Redesigning an antibody Fv against a DUF3240 domain protein

The target is a DUF3240 domain-containing protein from Pseudomonadota, and the binder is an antibody Fv, a heavy and a light variable domain.

Target sequence: MPDVLLTLIMPDDIAQHVEDLLLSRPDLVPGFTVSAAEGHGSVVPLVEDTELVAGHAPRTVIRTVGPETAKREVLALIKREMPNANVFYWLIPIIEAKHI
Starting binder, heavy then light: VH: EVQLQQSGPELVKPGASVKISCKASGYTSTSSLMNWVKQSHGKSLEWIGDIFPNSGLTSYNQKFKARATLTVDKSSSTAYMELRSLTSEDSAVYYCVKEVFNRKYGQTDFVWGTGTTVTVSS VL: DIVMTQSPASLAVSLGQRATISCRASKSLDLLDVNLLHWYQQKPGQPPKLLIYLASNLASGVPVRFSGSGSGTDFTLNIHPVEEEDVATYYCQHTLELPLTFGSGTKLEIK

Folding the sequences together gives this model.
Amino acid sequence: MPDVLLTLIMPDDIAQHVEDLLLSRPDLVPGFTVSAAEGHGSVVPLVEDTELVAGHAPRTVIRTVGPETAKREVLALIKREMPNANVFYWLIPIIEAKHI
Amino acid sequence: EVQLQQSGPELVKPGASVKISCKASGYTSTSSLMNWVKQSHGKSLEWIGDIFPNSGLTSYNQKFKARATLTVDKSSSTAYMELRSLTSEDSAVYYCVKEVFNRKYGQTDFVWGTGTTVTVSS
Amino acid sequence: DIVMTQSPASLAVSLGQRATISCRASKSLDLLDVNLLHWYQQKPGQPPKLLIYLASNLASGVPVRFSGSGSGTDFTLNIHPVEEEDVATYYCQHTLELPLTFGSGTKLEIK
């Protein structure tokens, strides 16, 4: 019942495909925000040679708020359509998300 | 409301190709995923593949991958499925299926096209 | 590929009674606490129409006499009370992974 924040972290080169997938389901994801980030550590593994040498990589972060069931459904869709994609996620319960 | 209008029936010879169109009308996300499904003998349903309209990225059922090609013309909201090297086993009804948000009811829907009958006869 | 096994292949039910249709998947369809199983109705000469979304959610415009239940590998479609307009073939389908696959169908008739 409570809304959650879904955060997705991924390599930049797959980000457009993930965004297209989110746009295909506006019922599950009425809106999302995209930001750039620098990934350190192992949650989104470093795979390119330049990444392995540098110890970090550019990442795309996508955030969307809404019902937990809708966010789990969109995660399943990503897994279905991009089963080998290097996407890490987490869900955080939120107290409230409304327009002022 | 979203509607998917498909091209008319096709009568073709073995070895030929067909290209079926599926035009979306009504409100829909232009990025909505389009699927294609074969129905043999009015019963058996088989997924052929899907296409993301914005990127053109496709996925295919291995059974059809060598002979099927999915494309989209974004400017006309029309998806196409081409099937090559036809045999009598390809005689079926072919559907486009769009995963859409139904604004009238606020719910997800799988909207099916009108269907295209393909008959392969020697 | 995930095999979807429907039973029975055909079913005859009296008006006003309950029809129960089973669908079994060769692999659990539960992913991330979501059951990726759907039910369709197909009347002769028409495309399939979505009845139940994600195992138990009634699709838009579908009467409440239709209901879905189950999880994991075993799912059930119930129609109660059965009405004349329910004469059709019913299919289950999963959307867990590619390729998407369908059950072989259950034909419902009024006896």
């Amino acid at each position: 019942m409570p809304d959650v924040l879904l955060t997705l972290i991924m390599p930049d080169d797959i980000a457009q495909h993930v965004e297209d997938l989110l746009l295909s389901r506006p019922d599950l994801v009425p809106g999302f925000t995209v930001s750039a980030a620098e990934g350190h550590g192992s949650v989104v593994p470093l795979v390119e040679d330049t990444e392995l040498v540098a110890g970090h990589a550019p990442r795309t972060v996508i955030r969307t708020v809404g019902p937990e069931t809708a966010k789990r459904e969109v995660l399943a869709l990503i897994k279905r359509e991009m089963p080998n994609a290097n996407v890490f996620y987490w869900l955080i319960p939120i107290i409230e998300a409304k327009h002022i | 409301e979203v509607q998917l209008q498909q091209s008319g029936p096709e009568l073709v010879k073995p070895g030929a190709s067909v290209k079926i169109s599926c035009k979306a009308s009504g409100y829909t996300s232009t990025s909505s995923l389009m699927n294609w499904v074969k129905q043999s003998h009015g019963k058996s349903l088989e997924w052929i593949g899907d296409i993301f309209p914005n990127s053109g990225l496709t996925s295919y059922n291995q059974k059809f991958k060598a002979r099927a090609t999915l494309t989209v013309d974004k400017s006309s909201s029309t998806a196409y499925m081409e099937l090559r090297s036809l045999t009598s086993e390809d005689s079926a009804v072919y559907y486009c299926v769009k995963e859409v948000f139904n604004r009238k009811y606020g719910q997800t829907d799988f909207v099916w096209g009108t269907g295209t009958t393909v008959t392969v006869s020697s | 590929d995930i095999v979807m096994t429907q039973s029975p292949a055909s079913l005859a039910v009296s008006l006003g009674q309950r029809a129960t249709i089973s669908c079994r998947a060769s692999k659990s369809l539960d992913l991330l606490d979501v059951n990726l199983l759907h039910w369709y109705q197909q009347k002769p000469g028409q495309p399939p129409k979505l009845l139940i979304y994600l195992a138990s959610n009634l699709a838009s415009g579908v009467p409440v006499r239709f209901s879905g239940s189950g999880s994991g590998t075993d799912f059930t479609l119930n129609i109660h009370p059965v009405e004349e307009e329910d004469v059709a073939t019913y299919y289950c389908q999963h959307t867990l992974e590619l390729p998407l696959t369908f059950g072989s169908g259950t034909k419902l008739e009024i006896k």

Residues are numbered sequentially along each chain as shown, so the numbers differ from the usual antibody schemes. Every structure and every outcome below is computed, not measured, and any of them may be mistaken.

The site on the target is mostly helical. One stretch offers H17, D20, L21, L23 and S24, and a second runs from R72 to E81. The loop residues R25, P26 and D27 lie beside them, and Y89 comes from a strand. Greasy leucines and alanines therefore sit among many charges of both signs. In the starting model, the heavy chain covers the first stretch and the loop: F52 touches L21 and E81, L57 touches H17, E99 pairs with R80, and T108 hydrogen-bonds to R25 and D27. The light chain covers the second stretch: L31 lies on A76 and K79, V34 on R72, L98 on R80 and E81, and Y53 hydrogen-bonds to R25 and E73. Each mutant below is made from the working design, which is the best one found up to that point.

The first mutant carries two mutations, heavy S31N and light L98D. It is a much poorer predicted binder, and the working design stays as it is. Heavy S31, in CDR-H1, hydrogen-bonds to the backbone of target L23 and touches its side chain. Light L98, in CDR-L3, rests on R80 and E81. The model places neither replacement with confidence, so the new contacts cannot explain the loss. One possible factor is that D98 gives up a greasy surface and brings a negative charge towards E81, but the two mutations are not separated.

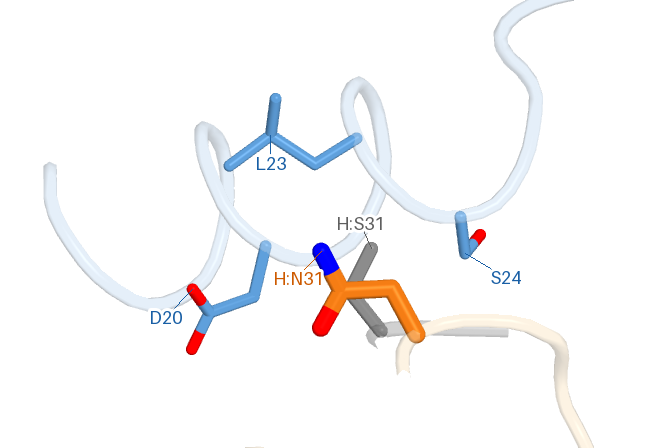
Heavy S31N, with the old side chain in gray, the new one in orange and target residues D20, L23 and S24 in blue. Here and below, any dashes link polar atoms that lie close in one sampled model; the description keeps to bonds found in a majority of the models.

Next come heavy S32N, heavy S59P and light L96K together. Predicted affinity is essentially unchanged, and the mutations are not kept. All three positions lie at the rim: S32 is near target S24, S59 near E81 and L96 near R80, each with only slight contact before and after. Light L32 gains a contact with Y89, with no visible benefit. Side chains that touch so little probably have little to contribute.

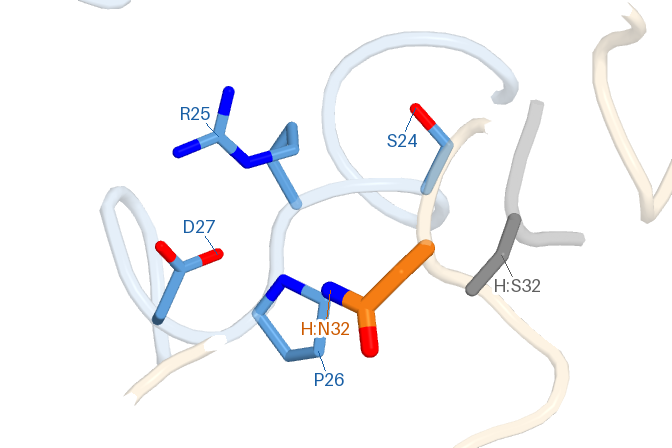
Heavy S32N, drawn with target residues S24, R25, P26 and D27.

The following mutant combines heavy S55R with light Y53R. The modelled interaction is about as strong as before, so the working design stands. Heavy S55, in CDR-H2, only grazes target D20, whereas R55 reaches Q16 and D20 and forms a salt bridge with D20. Light Y53 is a framework residue that hydrogen-bonds to R25 and E73. R53 keeps an attraction to E73 through a salt bridge but places a like charge near R25. Heavy F52 also loses its contact with E81, and light L100 loses R80. Gains and losses may simply cancel.

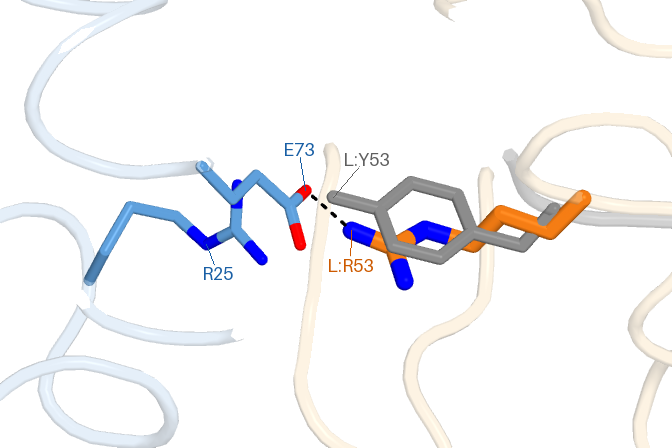
Light Y53R, drawn with target residues R25 and E73.

Heavy N54I, heavy S55D and light Y53W are tried together, and this mutant is predicted to bind worse. None of the three is carried forward. N54 and S55 both sit close to target D20, where an aspartate at 55 would add a like charge. At light 53, tryptophan is larger than tyrosine and lacks its hydroxyl group. The model gives no reliable position for any of the new side chains, so the blame cannot be divided among them.

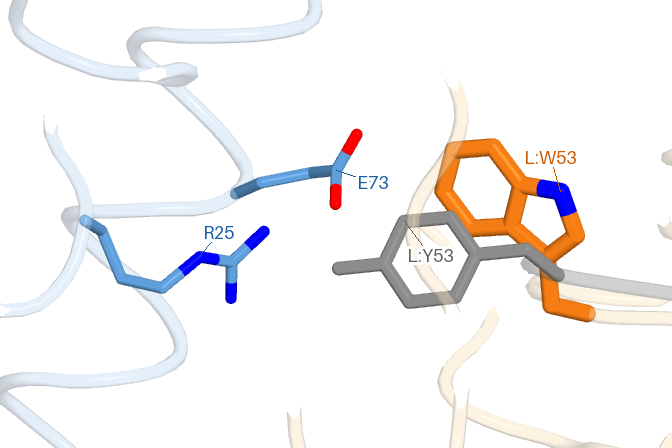
Light Y53W, drawn with target residues R25 and E73.

Now a single mutation, heavy F52M. It is a better predicted binder and becomes the working design. In CDR-H2, F52 lies against target L21 and E81. M52 leaves E81 and instead touches H17, D20 and L21. Methionine is greasy like phenylalanine but slimmer and more flexible, which may let it settle more closely along this helix. Light L100 loses its contact with R80, apparently at little cost. Because nothing else changes, the predicted gain belongs to this mutation.

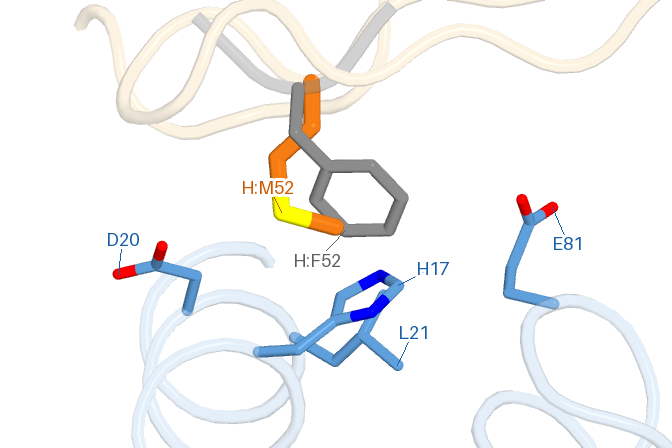
Heavy F52M, drawn with target residues H17, D20, L21 and E81.

From that design, heavy E99G, heavy F101Y and light L100V are made together. Predicted affinity barely moves, and the working design is retained. E99, in CDR-H3, now has only loose contact with R25 and R80, and G99 has no steady contact at all. F101 touches D27, while Y101 touches both P26 and D27. Light position 100 stays at the edge of R80 either way. Heavy N54 also gains a hydrogen bond to D20. With E99 held so loosely in this model, removing its side chain may cost little.

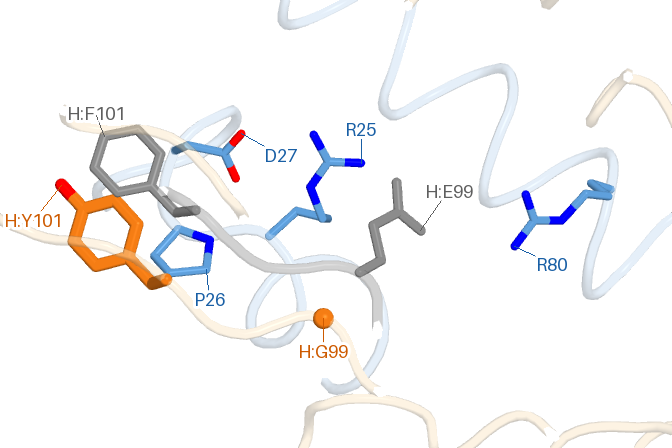
Heavy F101Y and heavy E99G, drawn with target residues R25, P26, D27 and R80.

Heavy L57M, heavy E99T and light V34D form the next mutant. The modelled interaction becomes far weaker, and all three are dropped. Heavy L57 lies on target H17, and light V34, in CDR-L1, lies on R72. None of the new side chains is placed with confidence. An aspartate at light 34 could in principle attract R72, so charge alone does not account for the result, and the contacts leave it unexplained.

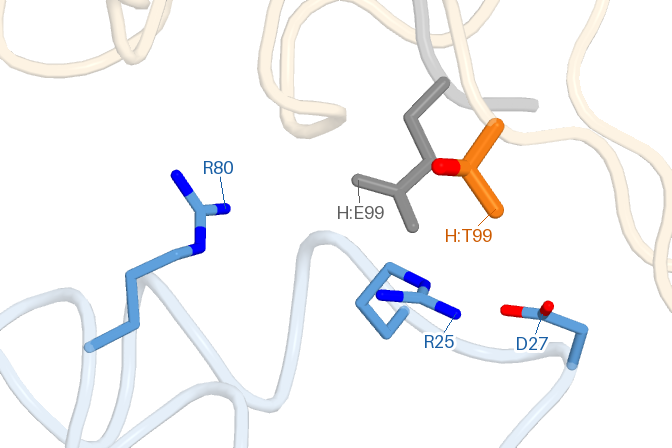
Heavy E99T, drawn with target residues R25, D27 and R80.

Heavy R103Q, light L31E and light L98H are then combined. This mutant is predicted to bind better, and all three mutations enter the working design. Heavy position 103 has no steady contact with the target before or after. Light L31 rests on A76 and K79; E31 keeps both contacts and adds a salt bridge with K79. Light L98 touches R80, while H98 touches R80 and E81 and hydrogen-bonds to E81. Polar partners for charged target residues are a plausible source of the gain, though the mutant does not show which mutation matters most.

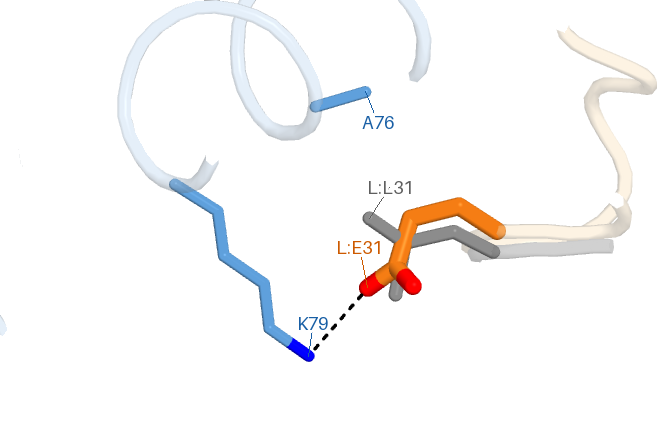
Light L31E, drawn with target residues A76 and K79.

Heavy S31G, heavy E99Q and light E31Q follow. Predicted binding stays level, and none is adopted. G31 loses the contact with target L23. In the current model E99 forms a salt bridge with R25 but also sits near the like charge of E73; Q99 gives up the salt bridge and keeps a hydrogen bond to R25. Light Q31 still covers A76 and K79 without the salt bridge. Light T95 gains a backbone hydrogen bond to R80. Neutral glutamine seems able to stand in for glutamate here, at least within this combination.

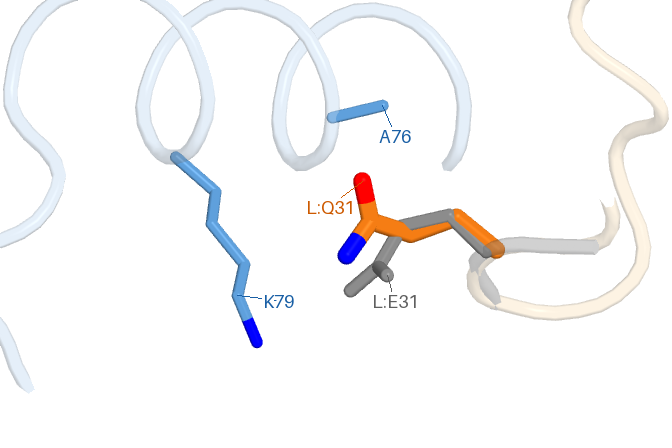
Light E31Q, drawn with target residues A76 and K79.

The next mutant has heavy S31G, heavy M52F and light H98Y. It is a far poorer predicted binder, and the working design is unchanged. F52 touches L21, S24 and E81 but gives up D20. Y98 keeps the contacts of H98, including the hydrogen bond to E81. Elsewhere, heavy L33 loses E81 and light Y53 loses its hydrogen bond to R25. Returning to the bulkier phenylalanine at 52 may contribute, since the opposite change helped on its own, but the size of the drop cannot be assigned to one mutation.

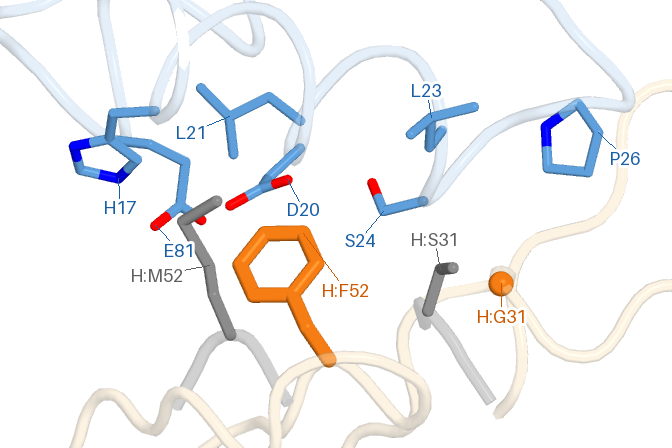
Heavy M52F and heavy S31G, drawn with target residues H17, D20, L21, L23, S24, P26 and E81.

Light T95R and light L96A, both in CDR-L3, are tested together. The mutant and the working design are predicted to bind about equally well, so the latter stays. R95 sits near the like charge of target R80, and position 96 remains marginal as alanine. Light Y53 loses its hydrogen bonds to R25 and E73, and E31 loses A76, while L32 gains A76. The listed losses look larger than the outcome, and the contacts do not resolve the difference.

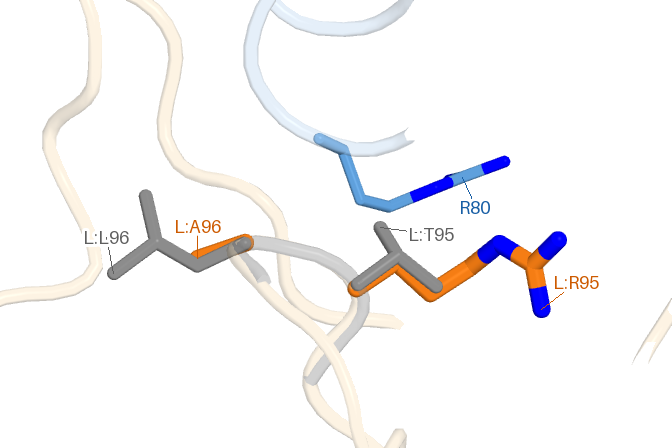
Light T95R and light L96A, drawn with target residue R80.

Heavy L57T and light E31T come next. There is no clear change in predicted affinity, and neither is kept. Heavy position 57 only grazes H17 with either residue. Light T31 swaps the salt bridge with K79 for a hydrogen bond and no longer rests on A76. Light L32 picks up A76, while Y53 loses its contacts with R25 and E73. A small polar side chain may be enough beside K79.

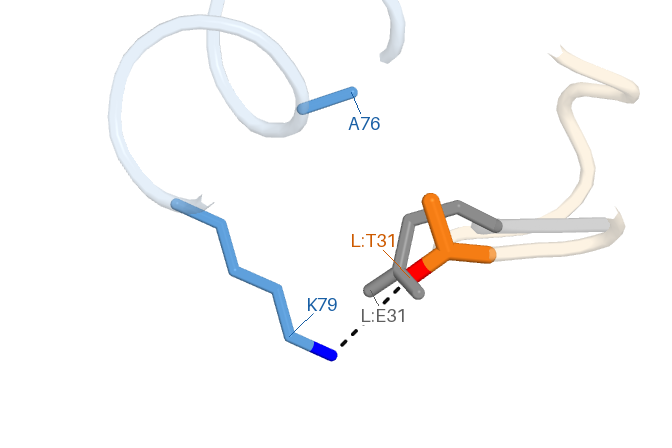
Light E31T, drawn with target residues A76 and K79.

Heavy F101Y now appears alone. Predicted binding is about the same, and F101 remains. Both side chains rest on target D27, and heavy S31 gains a hydrogen bond to the backbone of L23. The two aromatic rings are nearly the same size, so the added hydroxyl group seems to make little difference.

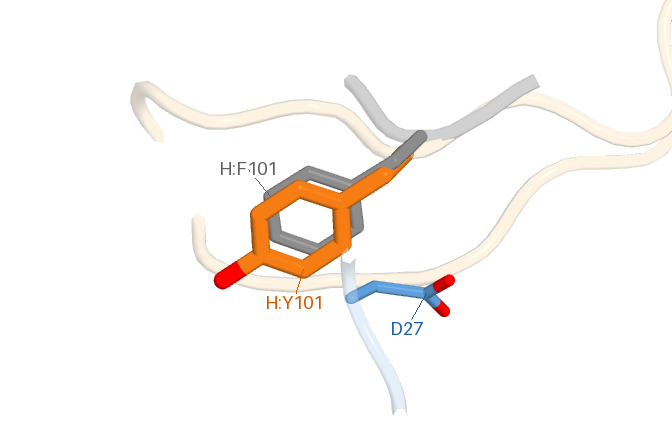
Heavy F101Y, drawn with target residue D27.

Heavy L57K and light V34L are paired. The modelled interaction gets stronger, and both mutations join the working design. K57 makes firmer contact with H17 than L57 did. Light L34 covers E73 as well as R72, as might be expected of a longer greasy side chain. Light D33 now touches R72 and L32 touches A76, while E31 loses A76 and Y53 loses its hydrogen bond to R25. The gain belongs to the pair, as neither mutation is tested alone.

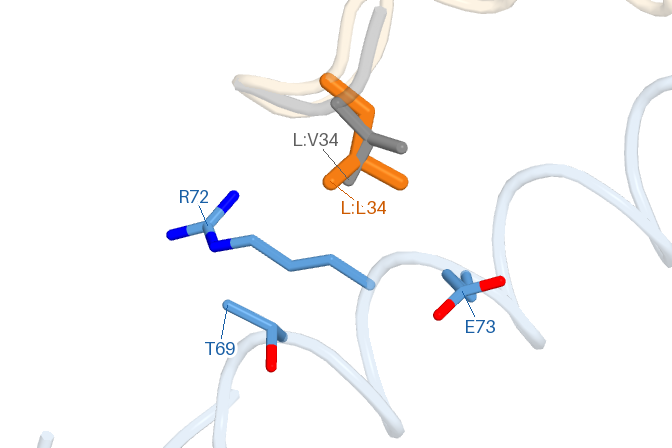
Light V34L, drawn with target residues T69, R72 and E73.

Heavy S31L is made by itself. It is neither a better nor a poorer predicted binder, and S31 stays. Serine and leucine both rest on target L23. The extra greasy bulk of leucine seems to add nothing measurable to the prediction.

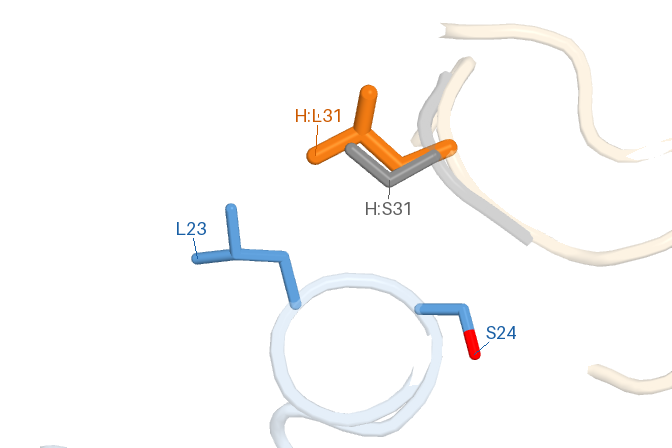
Heavy S31L, drawn with target residues L23 and S24.

The best design overall is therefore the one containing heavy F52M, L57K and R103Q with light L31E, V34L and L98H. It is predicted to bind far better than the start, and its modelled interface is held with moderate confidence.

Final binder, heavy then light: VH: EVQLQQSGPELVKPGASVKISCKASGYTSTSSLMNWVKQSHGKSLEWIGDIMPNSGKTSYNQKFKARATLTVDKSSSTAYMELRSLTSEDSAVYYCVKEVFNQKYGQTDFVWGTGTTVTVSS VL: DIVMTQSPASLAVSLGQRATISCRASKSLDELDLNLLHWYQQKPGQPPKLLIYLASNLASGVPVRFSGSGSGTDFTLNIHPVEEEDVATYYCQHTLEHPLTFGSGTKLEIK

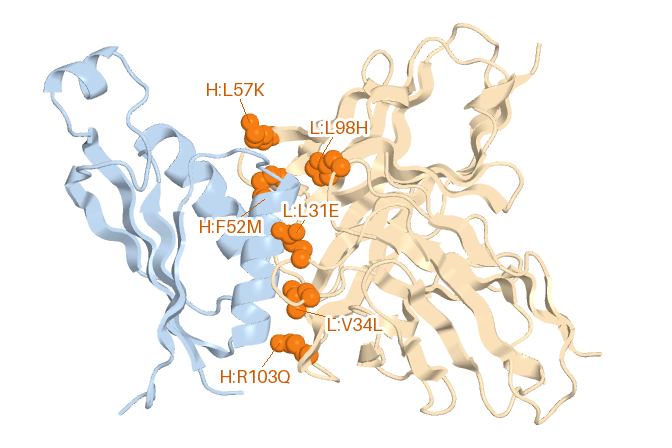
The whole final complex, with the target in pale blue, the binder in pale orange and the side chains that differ from the start as orange spheres.

What does this target want from a binder? On the heavy side, the predictions most clearly favor a slim, flexible, greasy residue at 52, where methionine lies over D20, L21 and S24. This is the only gain traced to one mutation. Lysine at 57, against H17, is favored only as part of a pair; threonine there changes little, and methionine appears only in a mutant that fails badly. An aromatic residue at 101 suits D27, and phenylalanine and tyrosine serve equally well. Position 31 accepts serine or leucine over L23. E99 pairs with R25 in the final model, yet mutants with glycine or glutamine there hold level, so that salt bridge does not look essential.

On the light side, leucine at 34 covers R72 and E73, and aspartate there is best avoided, with the caution that it was tried only in company. Position 31 wants something polar beside K79: glutamate is in the best design, but glutamine and threonine fare similarly in their combinations. Histidine at 98 meets R80 and E81, while aspartate and tyrosine there appear only in mutants that lose heavily. Tyrosine at 53 bonds to E73; arginine is tolerated in its one combination, and tryptophan appears in one that does worse. Changes at the rim, such as light 95 and 96, bring no predicted gain. The broad pattern is to cover the leucines with slim greasy side chains, to answer the surrounding charges with polar or opposite ones, and to test mutations singly wherever the cause needs to be known.